# Fitting a Minibinder to Immunity Protein 51

A protein surface that mixes hydrophobic side chains, carboxylates and exposed backbone poses a problem of placement. A binder must cover the nonpolar groups while giving nearby polar groups either a partner or access to water. The site considered here, on Immunity protein 51 from Sphaerotilaceae, is such a surface, and a 94-residue minibinder meets it mainly with its β-strands.

The target sequence, possibly one domain of the protein: MAVWQFDLAFAHGSAKASWHPSSRSDVMHYLASRVGPSTPMLEGWRYFGDEAHNCIDMVSDPDGHYELHARLDACATETDHFIDVVCDVAHALGCEFFSAELAALLPPRSRALKDALQRSTAWRFALDPEGFDTDA

The starting binder: NKIYRLAIRAFEKKKVKFIYFEYVYGKFFVIIDGKVKKMTQEEFKEKILELIEKYSKYKNFKLAYYDENKGKEVTKEEFLEVVDEIIEEYEKNQ

A model of the two together, with the target as the first chain:
């Protein structure tokens, strides 16, 4: 993750998916169709999309369990469209989002993610990258 | 102006832990649990060594360097060589 990116974990809330993919392979094929082909980073870590900008990380442990994380680029104009895609993916998987930075669960709605992005450190960096400081 | 991005990954109690070390626009950042902290050069170096030592004990500990917009796994020696390169870049621009 980069200083200009806002991270959201895909989380299972109280609601279950209306469509439940049966395997990691099915989820990978779905993500590839929505975001683009995956690229390996490390063993058990790959991303879909553009690692330096807007992407979804899939991180698997040796037991085959996995997590999904969306990274939103606060500097890019296409991020609004990517948020819509990320919300569609969350709906398809029966997920909401968790922001560790904000210590908050977020509903899978584009306005909620846009508002959360605007509250992020990544957003503050994007407003003034050369003047950015964490000591506020 | 070069951007450098390094990462630690480990599994802590079946939870993925990512820690990022970045040099962006002449500033040093450490990112833990999505929280960004700007650091001095000395704090950055010290934090890197501290967190490598801490997480080297965890299952599937990995070090990564983002080269040409791709992350790649690196050895501890390669990781620390990149850190030295970052420090040289910082000092060149003082």
């Amino acid at each position: 993750m980069a200083v200009w990116q806002f991270d959201l974990a895909f989380a299972h809330g109280s609601a279950k998916a209306s469509w439940h993919p049966s395997s990691r392979s099915d989820v990978m094929h779905y993500l590839a169709s929505r975001v683009g082909p995956s690229t390996p980073m490390l063993e058990g870590w790959r991303y879909f999309g553009d690692e330096a900008h807007n992407c979804i990380d899939m991180v698997s442990d040796p037991d085959g369990h996995y997590e999904l994380h969306a990274r939103l680029d606060a500097c890019a104009t296409e991020t609004d469209h990517f948020i819509d895609v990320v919300c569609d993916v969350a709906h398809a998987l029966g997920c909401e989002f968790f922001s560790a930075e904000l210590a908050a669960l977020l509903p899978p709605r584009s306005r909620a993610l846009k508002d959360a992005l605007q509250r992020s450190t990544a957003w503050r960096f994007a407003l003034d990258p050369e003047g950015f400081d964490t000591d506020a | 102006n070069k951007i450098y991005r390094l990462a630690i990954r480990a599994f802590e109690k079946k939870k993925v832990k990512f820690i990022y070390f970045e040099y962006v626009y002449g500033k040093f950042f450490v990112i833990i649990d999505g929280k960004v902290k700007k650091m001095t050069q000395e704090e950055f170096k010290e934090k890197i060594l501290e967190l490598i030592e801490k997480y080297s004990k965890y299952k599937n500990f990995k070090l990564a360097y983002y080269d040409e917009n791709k992350g790649k796994e690196v050895t501890k020696e390669e990781f620390l060589e990149v850190v030295d390169e970052i420090i040289e870049e910082y000092e060149k621009n003082q």

All structures and changes in binding described here are computed predictions, not laboratory measurements. Each variant is made from, and compared with, the best design so far, called the parent.

## The target's N-terminus and C-terminal stretch

The first variant combines R5E, in binder strand 1, with D33E, in a loop, and is a far poorer predicted binder. Binder R5 forms a salt bridge with target E51, despite lying near target R71. Glutamate hydrogen-bonds to the backbone of target M1 but brings negative charge close to E51. Binder residue 33 only grazes target A100 and E101 in either form, so the charge reversal is the likelier cause, although the replacements are not separated.

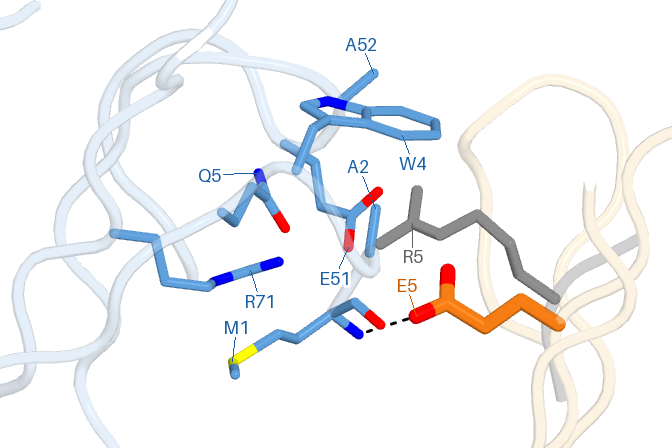
R5E near target M1, E51 and R71, with the old side chain gray, the new one orange and target residues blue. These views use one predicted model apiece and draw its polar contacts as dashes; a bond that most other predictions lack is treated as absent in the text.

With K27E and F29R, both in strand 3, predicted binding is much weaker. In the parent, K27 hydrogen-bonds to the backbone of target E130, and F29 rests against target V3 and F132. The variant cannot be placed reliably, so its contacts are unknown. An acid near E130 and a charge on a hydrophobic patch are both plausible liabilities.

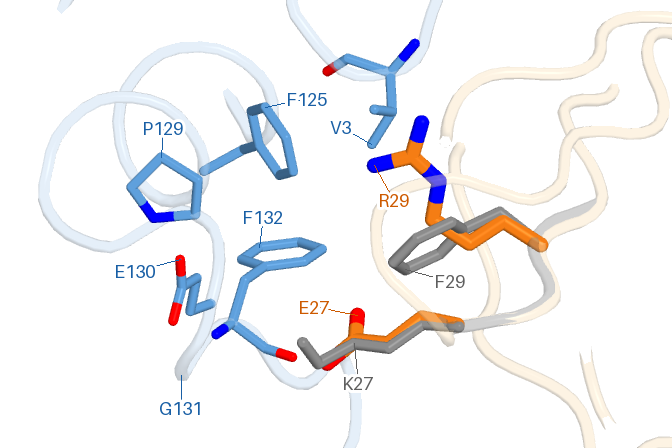
K27E and F29R, laid onto the parent's pose, near target V3, F125, E130 and F132.

## The patch around target W45 and the region near E51

G71L, in strand 6, is expected to enhance affinity. Glycine has no side chain and scarcely reaches target M41, whereas leucine lies against target M41, L42 and W45. Covering this hydrophobic cluster probably explains the gain, and binder Y66 also acquires a hydrogen bond to target E51. This variant becomes the parent.

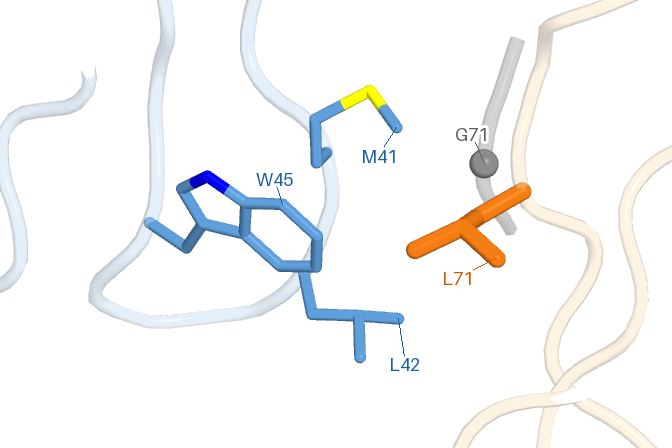
G71L beside target M41, L42 and W45.

R5Y, in strand 1, scores far below the new parent. Tyrosine settles against target A2 and W4 but gives up the salt bridge to target E51. Since this replacement is made alone, it suggests that aromatic packing here is a poor exchange for the charge pair. A new salt bridge between binder K15 and target E67 does not compensate.

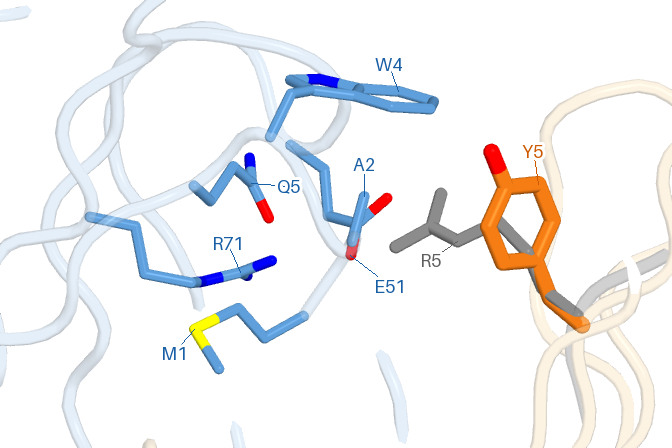
R5Y among target A2, W4, E51 and R71.

Pairing R5H with A64L, in strand 5, is predicted to be severely damaging. Histidine, shorter than arginine and mostly uncharged at neutral pH, contacts target A2 and W4 without bridging to E51. Binder residue 64 touches target L42 as either alanine or leucine. Its effect cannot be separated, but every replacement of R5 so far loses the same salt bridge.

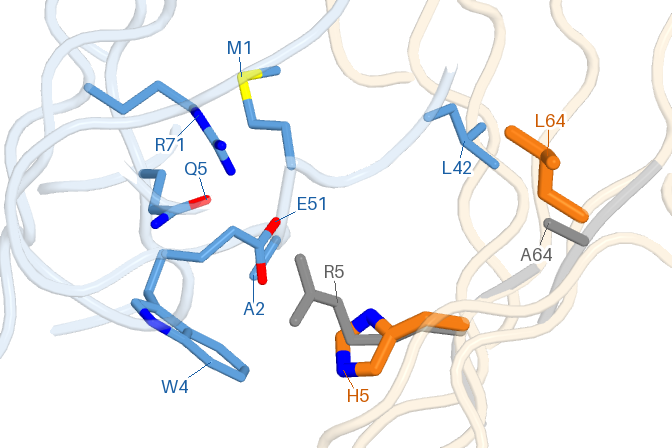
R5H and A64L with target A2, W4, L42 and E51.

## The central strands and their polar partners

The strand 2 replacements F18E and E22D together give a far poorer predicted binder. The parent's F18 covers target W45 and V59, while its E22 touches target A2 and hydrogen-bonds to the backbone of V3. No dependable bound arrangement emerges for the variant. Burying a carboxylate in place of the ring could be costly, as could shortening residue 22, but both explanations are conjecture.

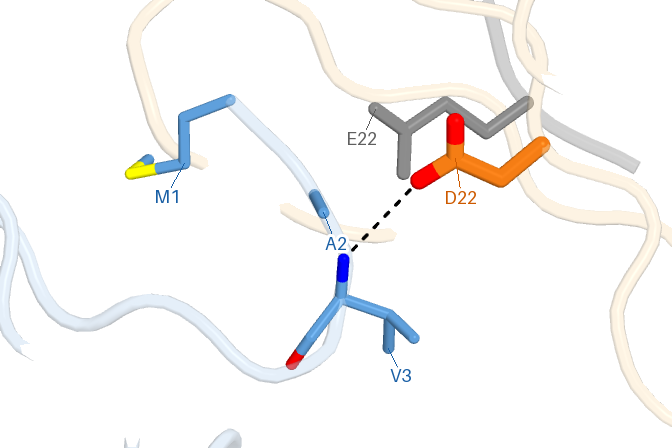
E22D near target M1, A2 and V3.

K27R, in strand 3, is expected to reduce affinity. Lysine hydrogen-bonds to the backbone of target E130, and arginine extends this bonding to target P129 and F132. Elsewhere, binder F11 loses contact with target D61, and binder K38 its packing against target D133. The contacts do not clearly explain the result, a reminder that additional hydrogen bonds need not improve an interface.

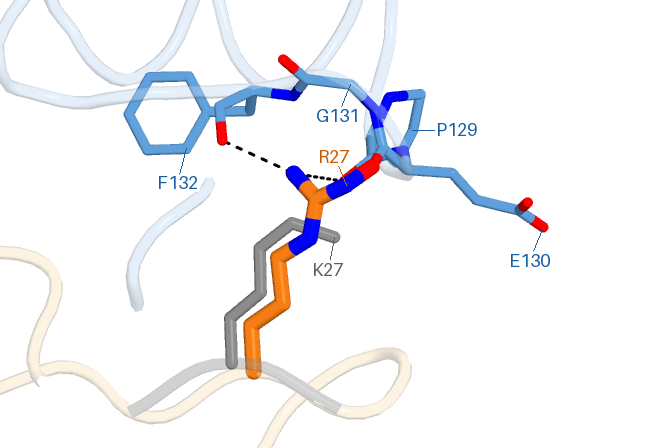
R27 replacing the binder's K27 beside target P129, E130, G131 and F132.

Predicted binding is weaker with Y66V, in strand 5. Tyrosine lies against target M41 and E51 and hydrogen-bonds to the latter, while valine only brushes E51. The short, branched side chain appears to lack both the reach and the polar tip that suit this position.

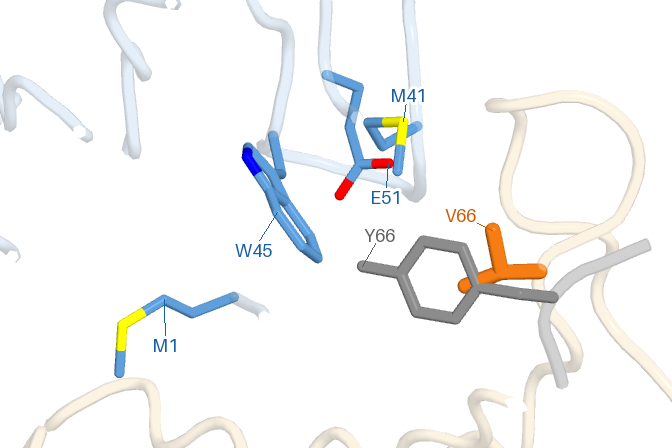
Y66V near target M1, M41, W45 and E51.

Y20F, in strand 2, gives a better predicted binder. Removing the hydroxyl sacrifices a hydrogen bond to the backbone of target M1, yet the ring stays against M1 and W45. A buried hydroxyl must shed its water, and perhaps this one never repays that cost. Binder K15 also gains salt bridges to target D61 and E67, so the benefit may not be wholly local. F20 joins L71 in the parent.

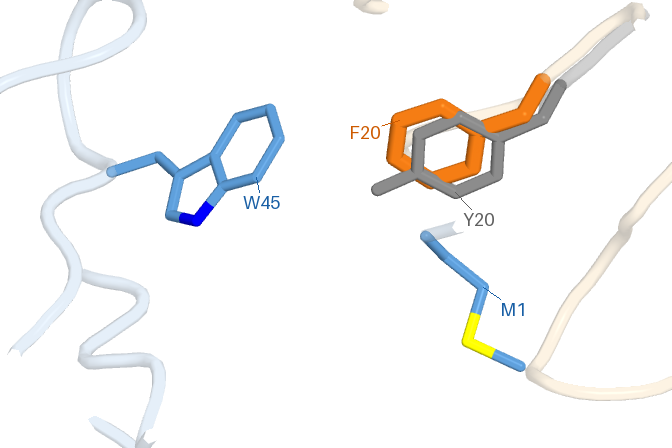
Y20F beside target M1 and W45.

## The flanks at target F125 and D61

V24W, in strand 2, is expected to reduce affinity sharply. Valine contacts target V3 and F125, and tryptophan keeps these while adding target W4. However, binder Y25 loses target F125, and binder V36 loses target T121. The bulky indole may make its new contact by disturbing the fit around it.

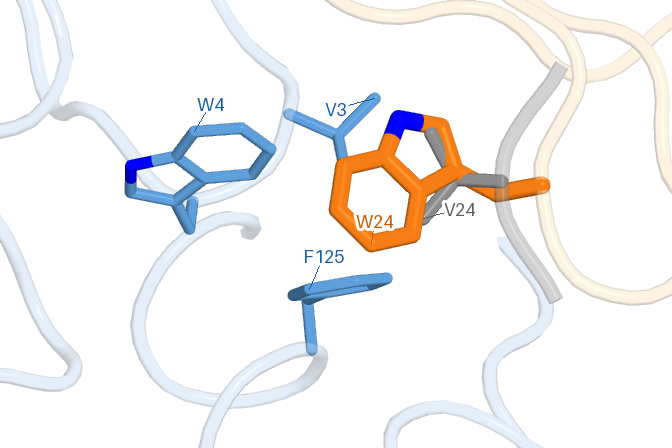
V24W among target V3, W4 and F125.

A variant carrying F20D and the loop replacement Y25R scores far below the parent. Aspartate hydrogen-bonds to the backbone of target M1 but no longer covers W45. Arginine keeps the tyrosine's contact with target P129 and forms a salt bridge with E130, while leaving F125. Both replacements trade aromatic packing for polar interactions, and either loss could contribute.

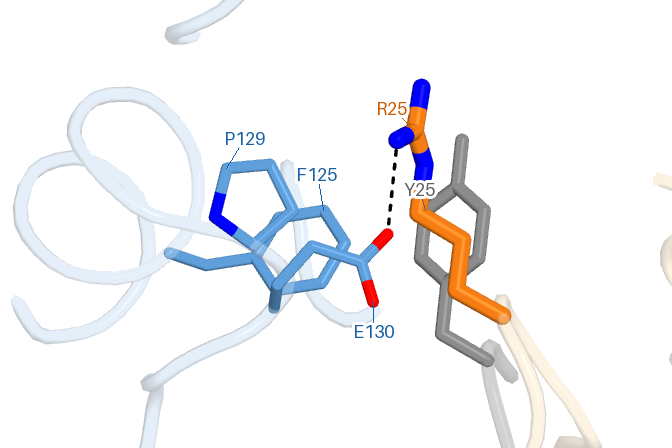
Y25R near target F125, P129 and E130.

K15T with F20Y, both in strand 2, is predicted to be damaging. Threonine cannot maintain the lysine's salt bridges to target D61 and E67, and tyrosine restores the hydrogen bond to the backbone of target M1. The earlier comparison already favors phenylalanine at binder position 20, so this result does not establish how much K15 matters.

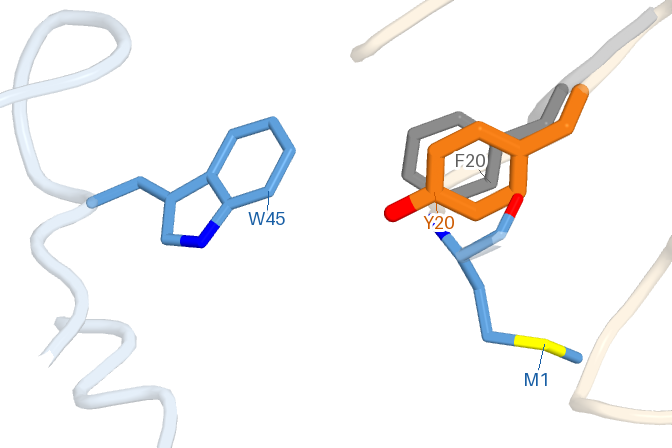
F20Y beside target M1 and W45.

F11K, in strand 1, leaves predicted binding about the same. Phenylalanine touches target P62, whereas lysine finds no lasting partner. Binder V16 takes up contact with P62 while losing its backbone hydrogen bond to target D61. The ring therefore seems dispensable, but the replacement is not carried forward.

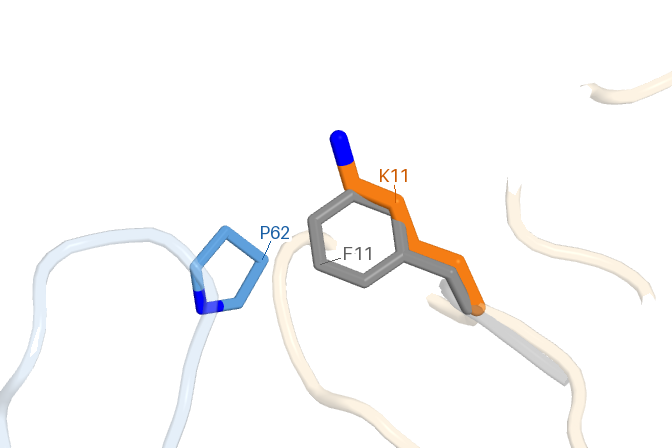
F11K near target P62.

## The surroundings of target M1

Together, E22N in strand 2 and Y58D in a loop are predicted to be advantageous. Asparagine preserves the glutamate's contact with target A2 and hydrogen bond to the backbone of V3, and also bonds to the backbone of M1. Unlike a carboxylate, an amide both donates and accepts hydrogen bonds, which suits exposed backbone. Binder Y66 gains a bond to target M1 as well. Binder residue 58 has no persistent target contact in either form, making E22N the likelier contributor, though neither is tested alone. Both pass into the parent.

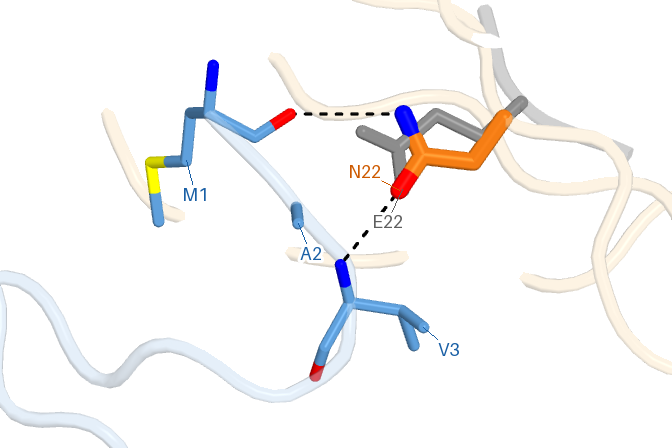
E22N alongside target M1, A2 and V3.

Combining F20Y with Y66K yields a poorer predicted binder. Lysine forms a salt bridge with target E51, but the packing of binder Y66 on target M41 and its bond to the M1 backbone disappear. Binder Y20 still covers target M1 and W45, now without a hydrogen bond to the target. Earlier single replacements suggest that both changes could carry a cost.

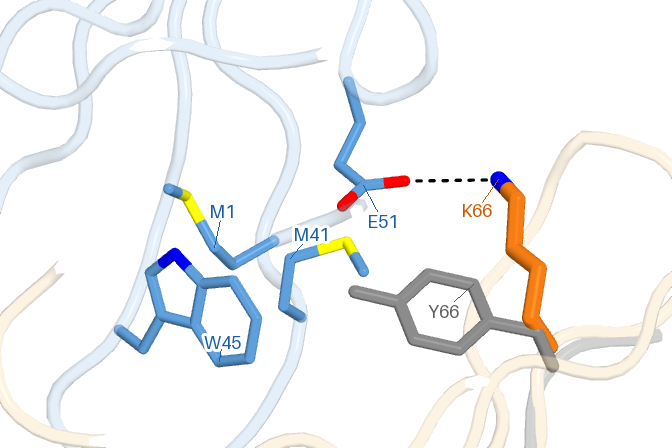
Y66K near target M1, M41, W45 and E51.

Predicted binding is much weaker when I31T, in strand 3, accompanies L71G. Threonine retains the isoleucine's contact with target M1 but loses A2, and glycine largely uncovers target M41, L42 and W45. This agrees with the earlier advantage of leucine at binder position 71, leaving the share due to I31T uncertain.

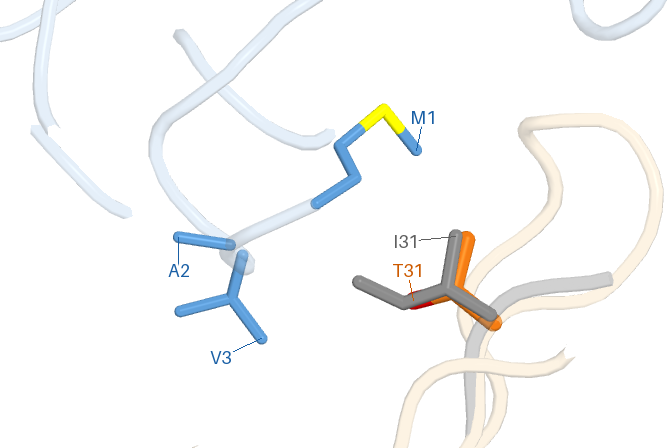
I31T beside target M1, A2 and V3.

## Packing near target V59, T121 and P129

F18W, in strand 2, is predicted to be tolerated, with little net change. Tryptophan keeps the phenylalanine's contacts with target L42 and W45 but loses V59, and binder R9 disengages from target E43. Either aromatic ring apparently covers the patch adequately. The parent keeps F18.

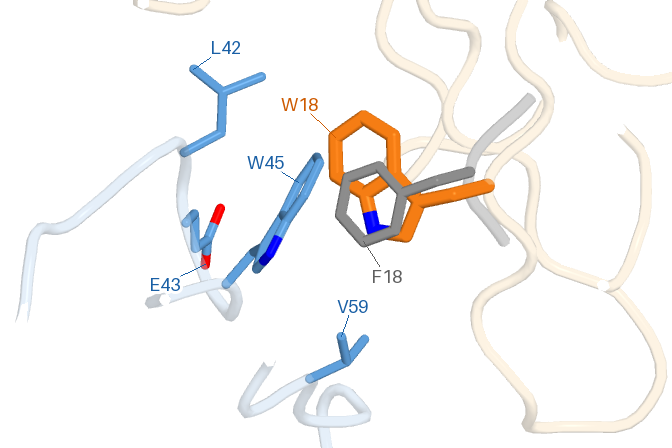
F18W among target L42, E43, W45 and V59.

V36I, in strand 4, scores about level with the parent. Both side chains touch target T121, and isoleucine also reaches target V3, while binder K62 loses its salt bridge to target E43. These changes may offset each other or simply matter little. V36 is retained.

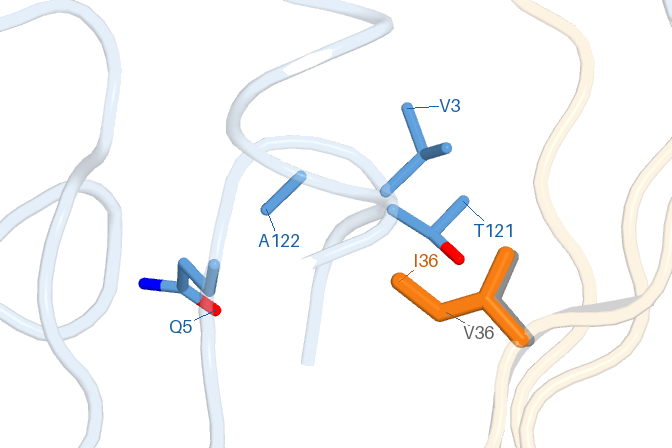
V36I near target V3, Q5, T121 and A122.

The loop replacement Y25E is expected to leave affinity essentially unchanged. Tyrosine lies across target F125, P129 and E130, whereas glutamate rests only on P129 and brings like charge near E130. Binder V24 gains contact with target W4, but the contacts do not fully explain the tolerance. In hindsight, it hints that F20D is the more costly partner of Y25R. The parent keeps Y25.

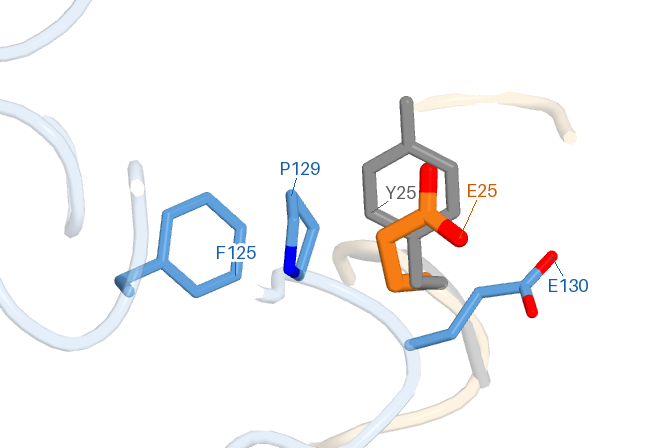
Y25E beside target F125, P129 and E130.

## The interface as a whole

The best design carries G71L, Y20F, E22N and Y58D. It is a far better predicted binder than the starting design, and its interface is modelled with confidence.

Its sequence: NKIYRLAIRAFEKKKVKFIFFNYVYGKFFVIIDGKVKKMTQEEFKEKILELIEKYSKDKNFKLAYYDENKLKEVTKEEFLEVVDEIIEEYEKNQ

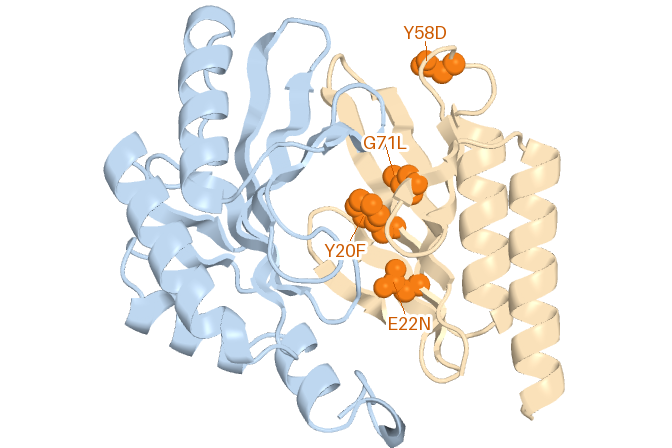
The final complex, with the target pale blue, the binder pale orange and side chains that differ from the start as orange spheres.

The predictions favor hydrophobic cover around target W45, supplied by leucine at binder position 71, phenylalanine at 20 and an aromatic ring at 18. Beside this patch they favor well-placed polar groups: arginine at binder position 5 to pair with target E51, and tyrosine at 66 to bond with E51 while covering target M41. Asparagine at binder position 22 appears to suit the target's N-terminal backbone. That preference, like the case for keeping binder K15, F29 and I31, rests on paired replacements.

The predictions argue against removing the charge of binder R5, enlarging V24 to tryptophan or exchanging K27 for arginine. With less certainty, they also disfavor charged side chains in place of the rings at binder positions 18, 20 and 29. Binder positions 11, 25 and 36 each tolerate the single replacement tested there, and appear to allow more freedom.